The surface we are covering belongs to a PDZ domain-containing protein from oysters (Ostreidae). It runs across strands bearing arginine and lysines, past an exposed phenylalanine, to a helix carrying histidine and glutamine. Everything you will hear about binding comes from computed models of the complex and their assessment, with nothing measured.

Here is the target: MATMNIQLNKQNVGEPWGFRLQGGQDFRQQLMIKKVQANSPCAGRLSPGDAVVGINNYNARELTHAQAQNLIRQSGNNLQLTVLRETI

And here is our starting binder: SEEEREIDRLIRQVLEVIDEIDEHDNEEADEEIERLYESFGRVHQRAGKRGRIRALRRGLRELRRMLRELRREARRQ

The predicted pose of the binder on its target:
């Protein structure tokens, strides 16, 4: 497992980032990237199975799914995710 | 507690059905799943354990309906 800071940028606030989260504290499951859409702002930067442990300046380990999405929405057009990624 | 065990069971079932829906790789289903997550979060914030159980049961029924529709569509194609 490796910790990575992933910087994402998009042009418009209405443009989707292109990933879907799964889990969160309310689901008693590690928050993680479930899907990544091709040709999206996050394509090639995020991978399915990445555990999301940070959203910008916030520790994401104890967030509910909706809390995490709210922080991502509030990020505007620039988003930093801290992820744990399987290296083996 | 009995309620915590039921919540755990329902969470597992919800996530299992979402995994099955994801195999169909359907954009409209992705949007519905996110709406369900938002609904679960509101209830988690506002309601006790019984309210969360009711919301999870409703969500599970909706997810199962979605999966049946996706399977039906796949058979026609």
């Amino acid at each position: 497992m490796a910790t990575m800071n992933i910087q994402l940028n998009k042009q418009n606030v209405g443009e989707p980032w292109g990933f879907r989260l799964q889990g969160g504290q309310d689901f008693r499951q590690q928050l993680m990237i479930k899907k990544v859409q091709a040709n999206s702002p996050c394509a090639g930067r995020l991978s399915p199975g990445d555990a999301v442990v940070g959203i910008n300046n916030y520790n994401a380990r104890e967030l509910t799914h909706a809390q995490a999405q709210n922080l991502i929405r509030q990020s505007g057009n620039n988003l930093q995710l801290t992820v744990l990624r399987e290296t083996i | 507690s009995e309620e915590e065990r039921e919540i755990d069971r329902l969470i597992r079932q919800v996530l299992e059905v979402i995994d099955e829906i994801d195999e169909h790789d359907n954009e409209e289903a992705d949007e519905e799943i996110e709406r369900l997550y938002e609904s679960f979060g509101r209830v988690h914030q506002r309601a006790g354990k019984r309210g969360r159980i009711r919301a999870l049961r409703r969500g599970l029924r909706e997810l199962r309906r979605m999966l049946r529709e996706l399977r039906r569509e796949a058979r026609r194609q």

The binder has three helices, and the first two make most of the contacts. We compare each design with the parent, the best one so far.

## Design 1: Y37W, V43A, H44L

We begin in the binder's second helix. Tyr37 rests against the target's Phe27 and His65, His44 rests against its Asp26, and Val43 has no lasting contact.

The substitutions are predicted to be about neutral for affinity, so we keep the parent. Trp37 reaches further, adding the target's Gln22 and Gly23, while Leu44 trades Asp26 for Phe27. But the binder's Leu15 leaves Phe27 and its Glu34 loses a hydrogen bond to His65, so gains and losses may cancel.

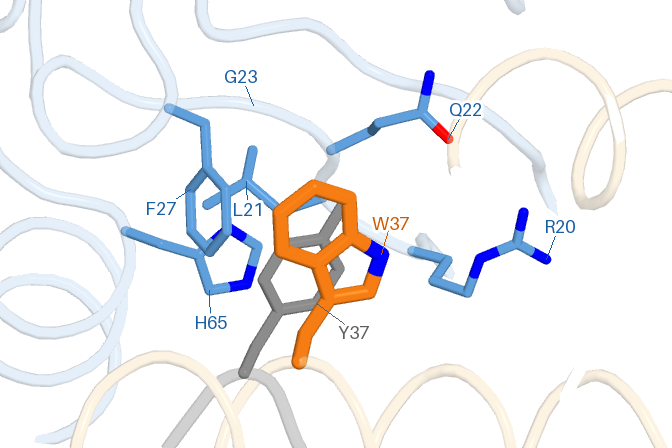
Y37W near the target's Gln22, Gly23, Phe27 and His65, with the old side chain gray, the new one orange and the target blue. Here and below, any dashes link polar atoms that lie close in one sampled model; the text follows the consensus of the predictions, so the two can differ.

## Design 2: I11V, L15I, Y37W

Now the same Tyr37 mutation comes with changes in the first helix, where Ile11 touches the target's Phe27, and Leu15 its Gln22 and Phe27.

This binder should bind more avidly, and it becomes the parent. Val11 keeps Phe27 and adds Gln29, Ile15 lies against Gln22 and Gln29, and Trp37 spans Gln22, Phe27 and His65. Since tryptophan brought no net gain before, its broad ring may need these neighbors, or they may supply the benefit themselves.

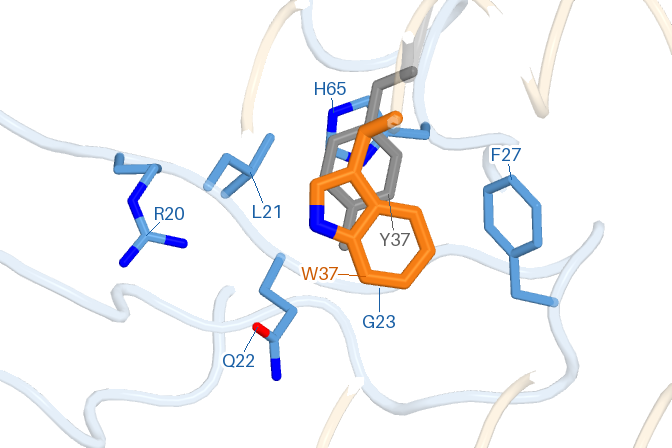
Y37W beside the target's Gln22, Phe27 and His65.

## Design 3: I15A, E27D, E38K

The binder's Ile15 sits against the target's Gln22 and Gln29. In the second helix, Glu27 grazes the target's Gln37, and Glu38 forms a salt bridge with its Arg73.

The prediction flags a large affinity loss. Ala15 hardly reaches the glutamines, and neither Asp27 nor Lys38 finds a steady partner. Lost packing and a positive charge near Arg73 could both contribute.

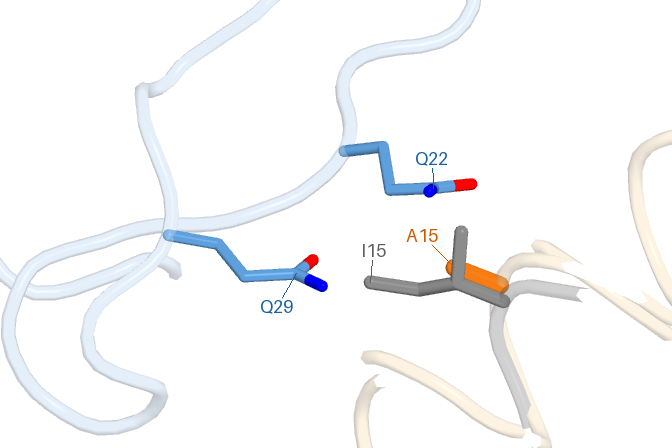
I15A with the target's Gln22 and Gln29.

## Design 4: I18L, N26R, H44Y

In the binder's first helix, Ile18 brushes the target's Arg20 and Gln22. Asn26, in the following loop, brushes its Lys35, and His44 lies against its Asp26.

For this variant, computed binding strength shrinks sharply. Tyr44 hydrogen-bonds to the Asp26 backbone and touches Phe27, but Leu18 and Arg26 make no stable contact. The binder's Glu34 also lets go of Gln69, and its Trp37 of Gln22. Perhaps arginine is unwelcome so near Lys35.

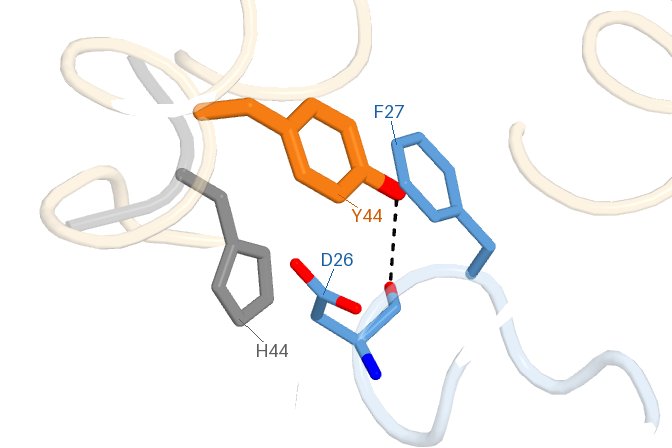
H44Y with the target's Asp26 and Phe27.

## Design 5: D22W, D30A, H44N

The binder's Asp22, in the first helix, pairs with the target's Arg20, and Asp30, in the second, with Arg20 and Lys35. His44 touches the target's Asp26.

These substitutions greatly reduce predicted affinity. Trp22 spreads over Arg20, Gln22 and Lys34, and its backbone hydrogen-bonds to Lys35, while Ala30 and Asn44 barely reach the target. The binder's Glu27 picks up Arg20, but that apparently cannot replace the aspartates on this positive patch.

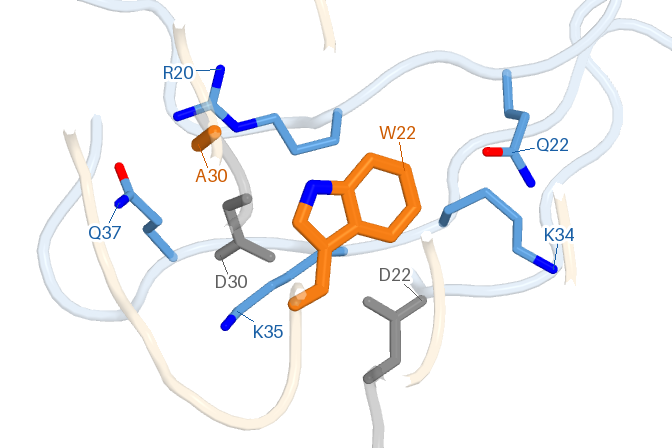
D22W and D30A near the target's Arg20, Lys34 and Lys35.

## Design 6: D8H, W37G

Early in the binder's first helix, Asp8 makes a salt bridge with the target's Arg28. Trp37 covers the target's Gln22, Phe27 and His65.

We expect this binder to bind far less avidly than the parent. It has no reliable pose, so we cannot read new contacts. Histidine gives up the negative charge, and glycine removes the ring and tends to loosen helices; either could matter.

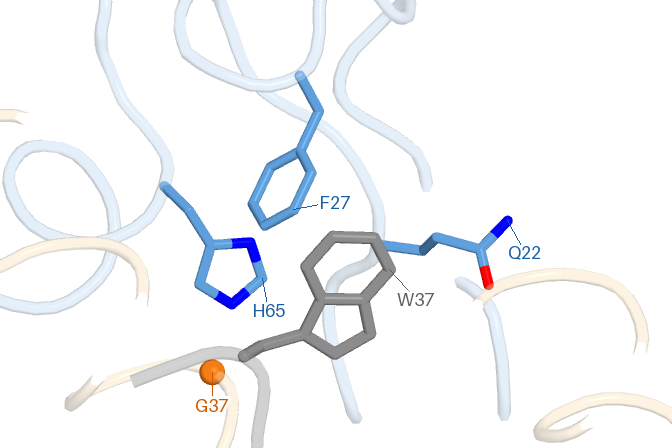
W37G with the target's Gln22, Phe27 and His65.

## Design 7: I18R, D19S, E38T

The binder's Ile18 lies at the edge of the target's Arg20 and Gln22. Next door, Asp19 pairs with the target's Lys34, while Glu38 pairs with its Arg73.

The model flags a steep drop in affinity and leaves the binder's placement uncertain. Every mutation here makes the binder more positive, plausibly a poor match for these basic residues, though we cannot blame any one.

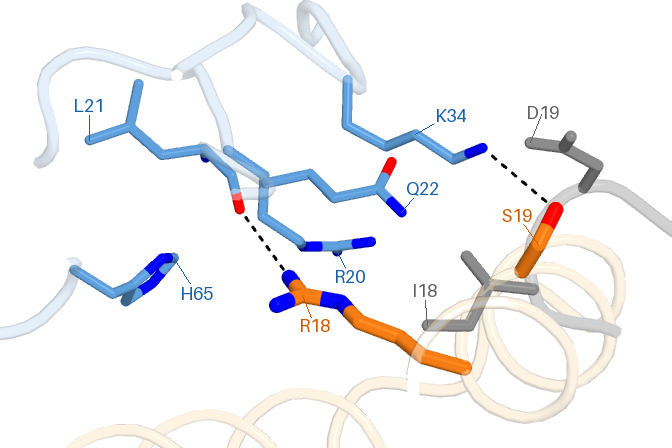
I18R and D19S near the target's Arg20, Gln22 and Lys34.

## Design 8: I15F, D30A, H44K

We return to the binder's Ile15, against the target's Gln22 and Gln29; Asp30, paired with its Arg20 and Lys35; and His44, on its Asp26.

Predicted binding weakens greatly. Phe15 keeps both glutamines, but Ala30 loses the salt bridges and Lys44 finds no steady contact, despite some added packing elsewhere. D30A has now appeared twice in much weaker predictions, which suggests that its charge matters, although it never changes alone.

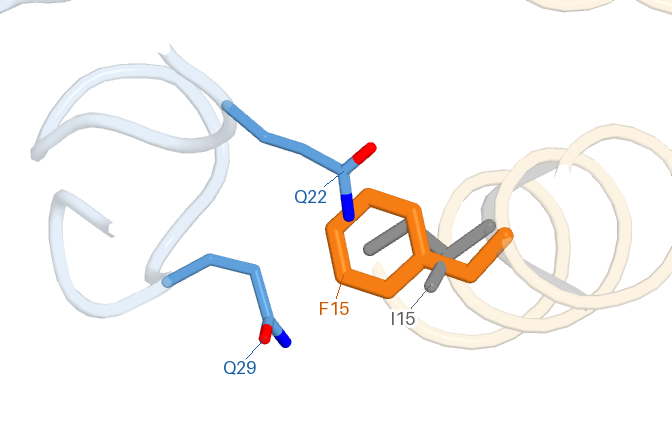
I15F with the target's Gln22 and Gln29.

## Design 9: D19T, D25Q, F40Y

The binder's Asp19 pairs with the target's Lys34, and Asp25, in the loop, with its Lys35. Phe40, in the second helix, rests on the target's Phe27.

The substitutions are predicted to reduce affinity substantially. Thr19 hydrogen-bonds to Lys34 and Tyr40 stays on Phe27, but Gln25 only skims Lys35. Neutralizing both aspartates probably weakens attraction to the lysines, and tyrosine's hydroxyl may carry its own cost.

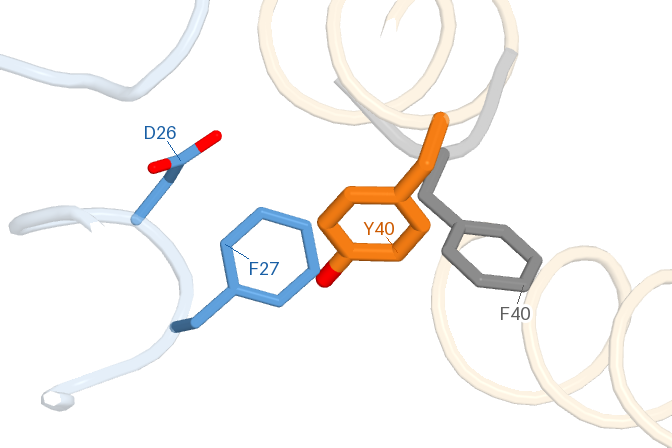
F40Y with the target's Asp26 and Phe27.

## Design 10: I15L, E34K, W37Y

Here the binder's Ile15, on the target's Gln22 and Gln29, and Trp37, on its Gln22, Phe27 and His65, revert to their starting residues. Glu34, in the second helix, hydrogen-bonds to the target's Gln69.

This binder should bind less avidly than the parent. Leu15 regains Phe27, but Tyr37 loses Gln22, and the binder's Val11 loses Gln29. Lys34 gives up the hydrogen bond and lies against the target's Arg20. The smaller ring and the neighboring like charges are both plausible causes.

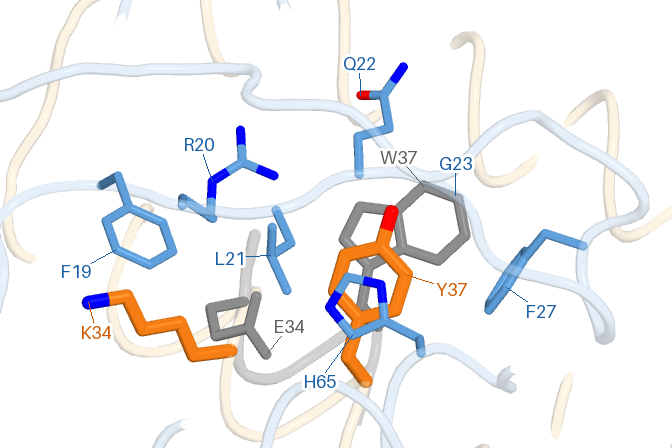
W37Y and E34K near the target's Arg20, Gln22, Phe27 and His65.

## Design 11: D19S, F40W

Again we change the binder's Asp19, partner of the target's Lys34, and Phe40, which lies on its Phe27.

The prediction flags an affinity gain, and this becomes our parent. Ser19 hydrogen-bonds to Lys34, while the binder's Asp22 takes over the salt bridge. Trp40 stays on Phe27, Trp37 extends to Gly23, and the binder's Arg52 hydrogen-bonds to the Asp26 backbone. The larger ring may improve the fit, and D19S is evidently tolerable in this company.

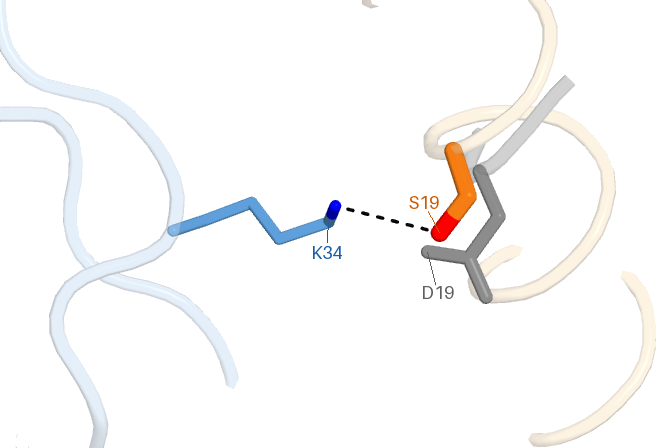
D19S with the target's Lys34.

## Design 12: D22I, D25Q, E34A

In this parent, the binder's Asp22 bridges the target's Arg20 and Lys34, and Asp25 pairs with its Lys35. Glu34 only grazes the target's Phe19 and Arg20.

Computed binding strength falls a long way, and no trustworthy pose emerges. Stripping these acids likely leaves too little negative charge facing the basic strands.

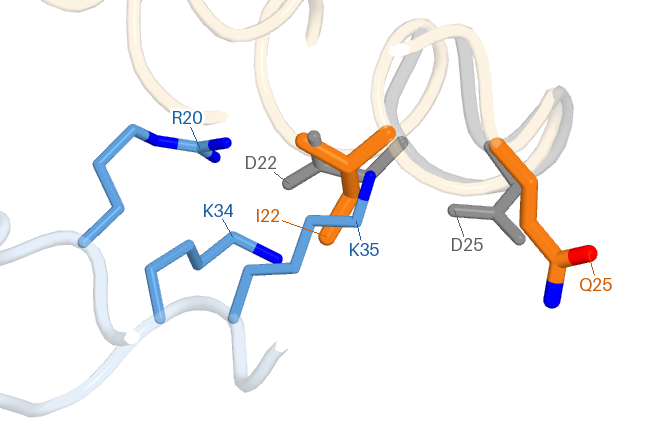
D22I and D25Q, laid onto the parent's pose, with the target's Arg20, Lys34 and Lys35.

## Design 13: I15M, I33L

The binder's Ile15 touches the target's Gln22 and Gln29, and Ile33, in the second helix, leans on its Arg20.

These substitutions sharply reduce predicted affinity. Met15 keeps both contacts, but Leu33 scarcely reaches Arg20, and the binder's Asp22 loses Lys34. Isoleucine's compact branching may matter, though the contacts don't fully explain so large a drop.

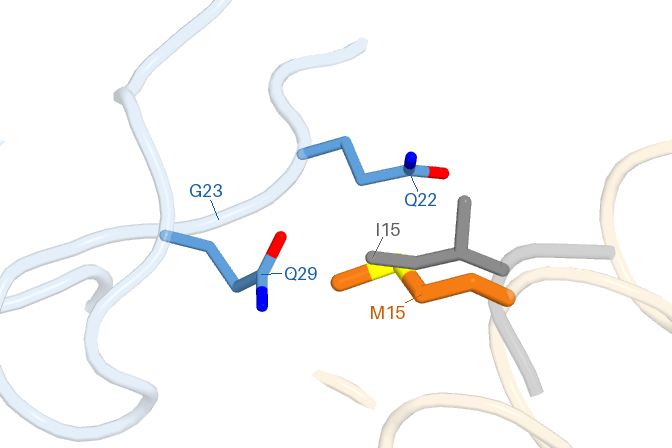
I15M with the target's Gln22, Gly23 and Gln29.

## Design 14: V11E, I33E

The binder's Val11 sits against the target's Phe27 and Gln29, and Ile33 against its Arg20.

This binder is expected to bind much less avidly. Glu11 does pair with Arg28, and Glu33 with Lys34, but the pose shifts: the binder's Ile15 leaves Gln22, and its Ser19 loses Lys34. New salt bridges seem a poor trade for hydrophobic packing here.

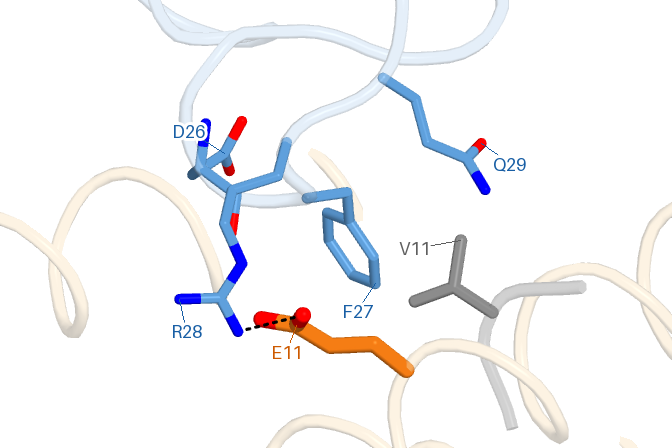
V11E with the target's Phe27, Arg28 and Gln29.

## Design 15: E3L, S39E, R52L

The binder's Glu3, in the first helix, and Ser39, in the second, have no regular target contact. Arg52, in the third, hydrogen-bonds to the backbone of the target's Asp26.

The model flags an affinity gain, so we carry all three forward. Leu3 and Glu39 remain uninvolved, and Leu52 just brushes Asp26 and Phe27. The binder's Glu4 now pairs with Arg28 and its Glu34 hydrogen-bonds to His65, although Asp22 loses Lys34. Arg52 sat near the target's Arg28 in the starting design, so removing its charge may help, but the effect could be indirect.

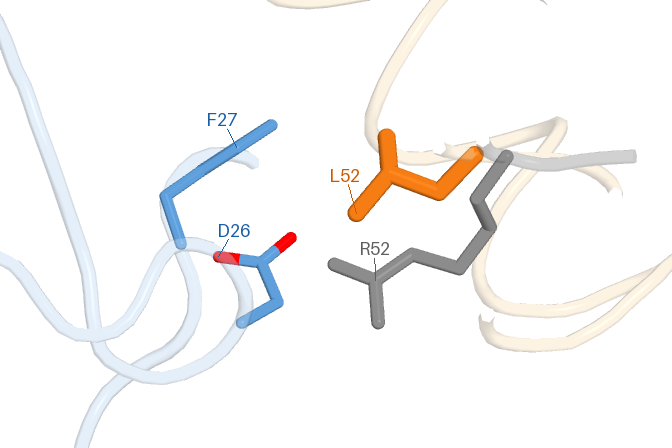
R52L with the target's Asp26 and Phe27.

## Design 16: I15T, N26E, W37K

The binder's Ile15 meets the target's Gln22 and Gln29, Asn26 skims its Lys35, and Trp37 covers its Gln22, Gly23, Phe27 and His65.

Predicted binding strength shrinks drastically, with no dependable pose. Threonine is smaller and more polar than isoleucine, and lysine lacks tryptophan's flat face, so lost packing is a likely cause.

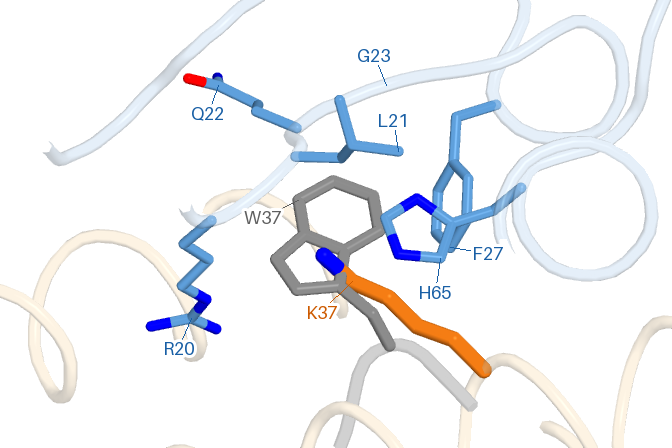
W37K with the target's Gln22, Gly23, Phe27 and His65.

## What the target wants

Design 15 is our best, carrying E3L, I11V, L15I, D19S, Y37W, S39E, F40W and R52L. It has a confidently modelled interface and is predicted to bind far better than the start.

Here is its sequence: SELEREIDRLVRQVIEVISEIDEHDNEEADEEIERLWEEWGRVHQRAGKRGLIRALRRGLRELRRMLRELRREARRQ

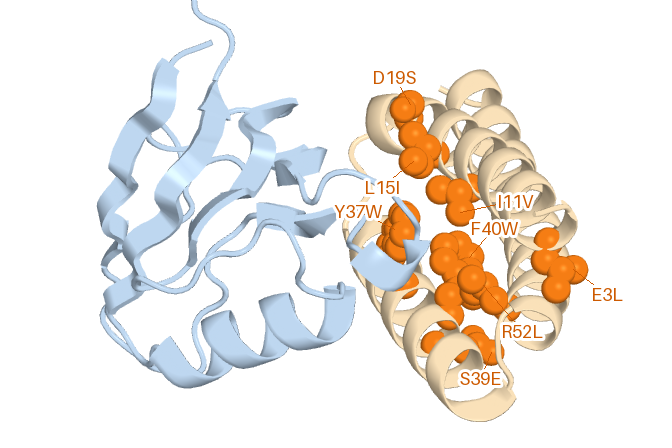
The final complex, with the target pale blue, the binder pale orange and side chains that differ from the start as orange spheres.

Remembering that our mutations always came in groups, the predictions favor hydrophobic packing around the target's Phe27, Gln22 and Gln29: branched Val11 and Ile15 from the binder, alongside broad Trp37 and Trp40. They also favor keeping Ile33 against the target's Arg20, and His44 on its Asp26.

Around that center, they favor acids: the binder's Glu4 and Asp8 for Arg28, and its Asp22, Asp25 and Asp30 for Arg20 and Lys35. Hydrogen bonds complete the interface, from Glu34 to the target's His65 and Gln69, and from Ser19 to its Lys34.

The predictions argue against shrinking the packing residues at 15 and 37, putting charges at 11 and 33, stripping the acidic cluster, or bringing positive charge toward the target's arginines and lysines.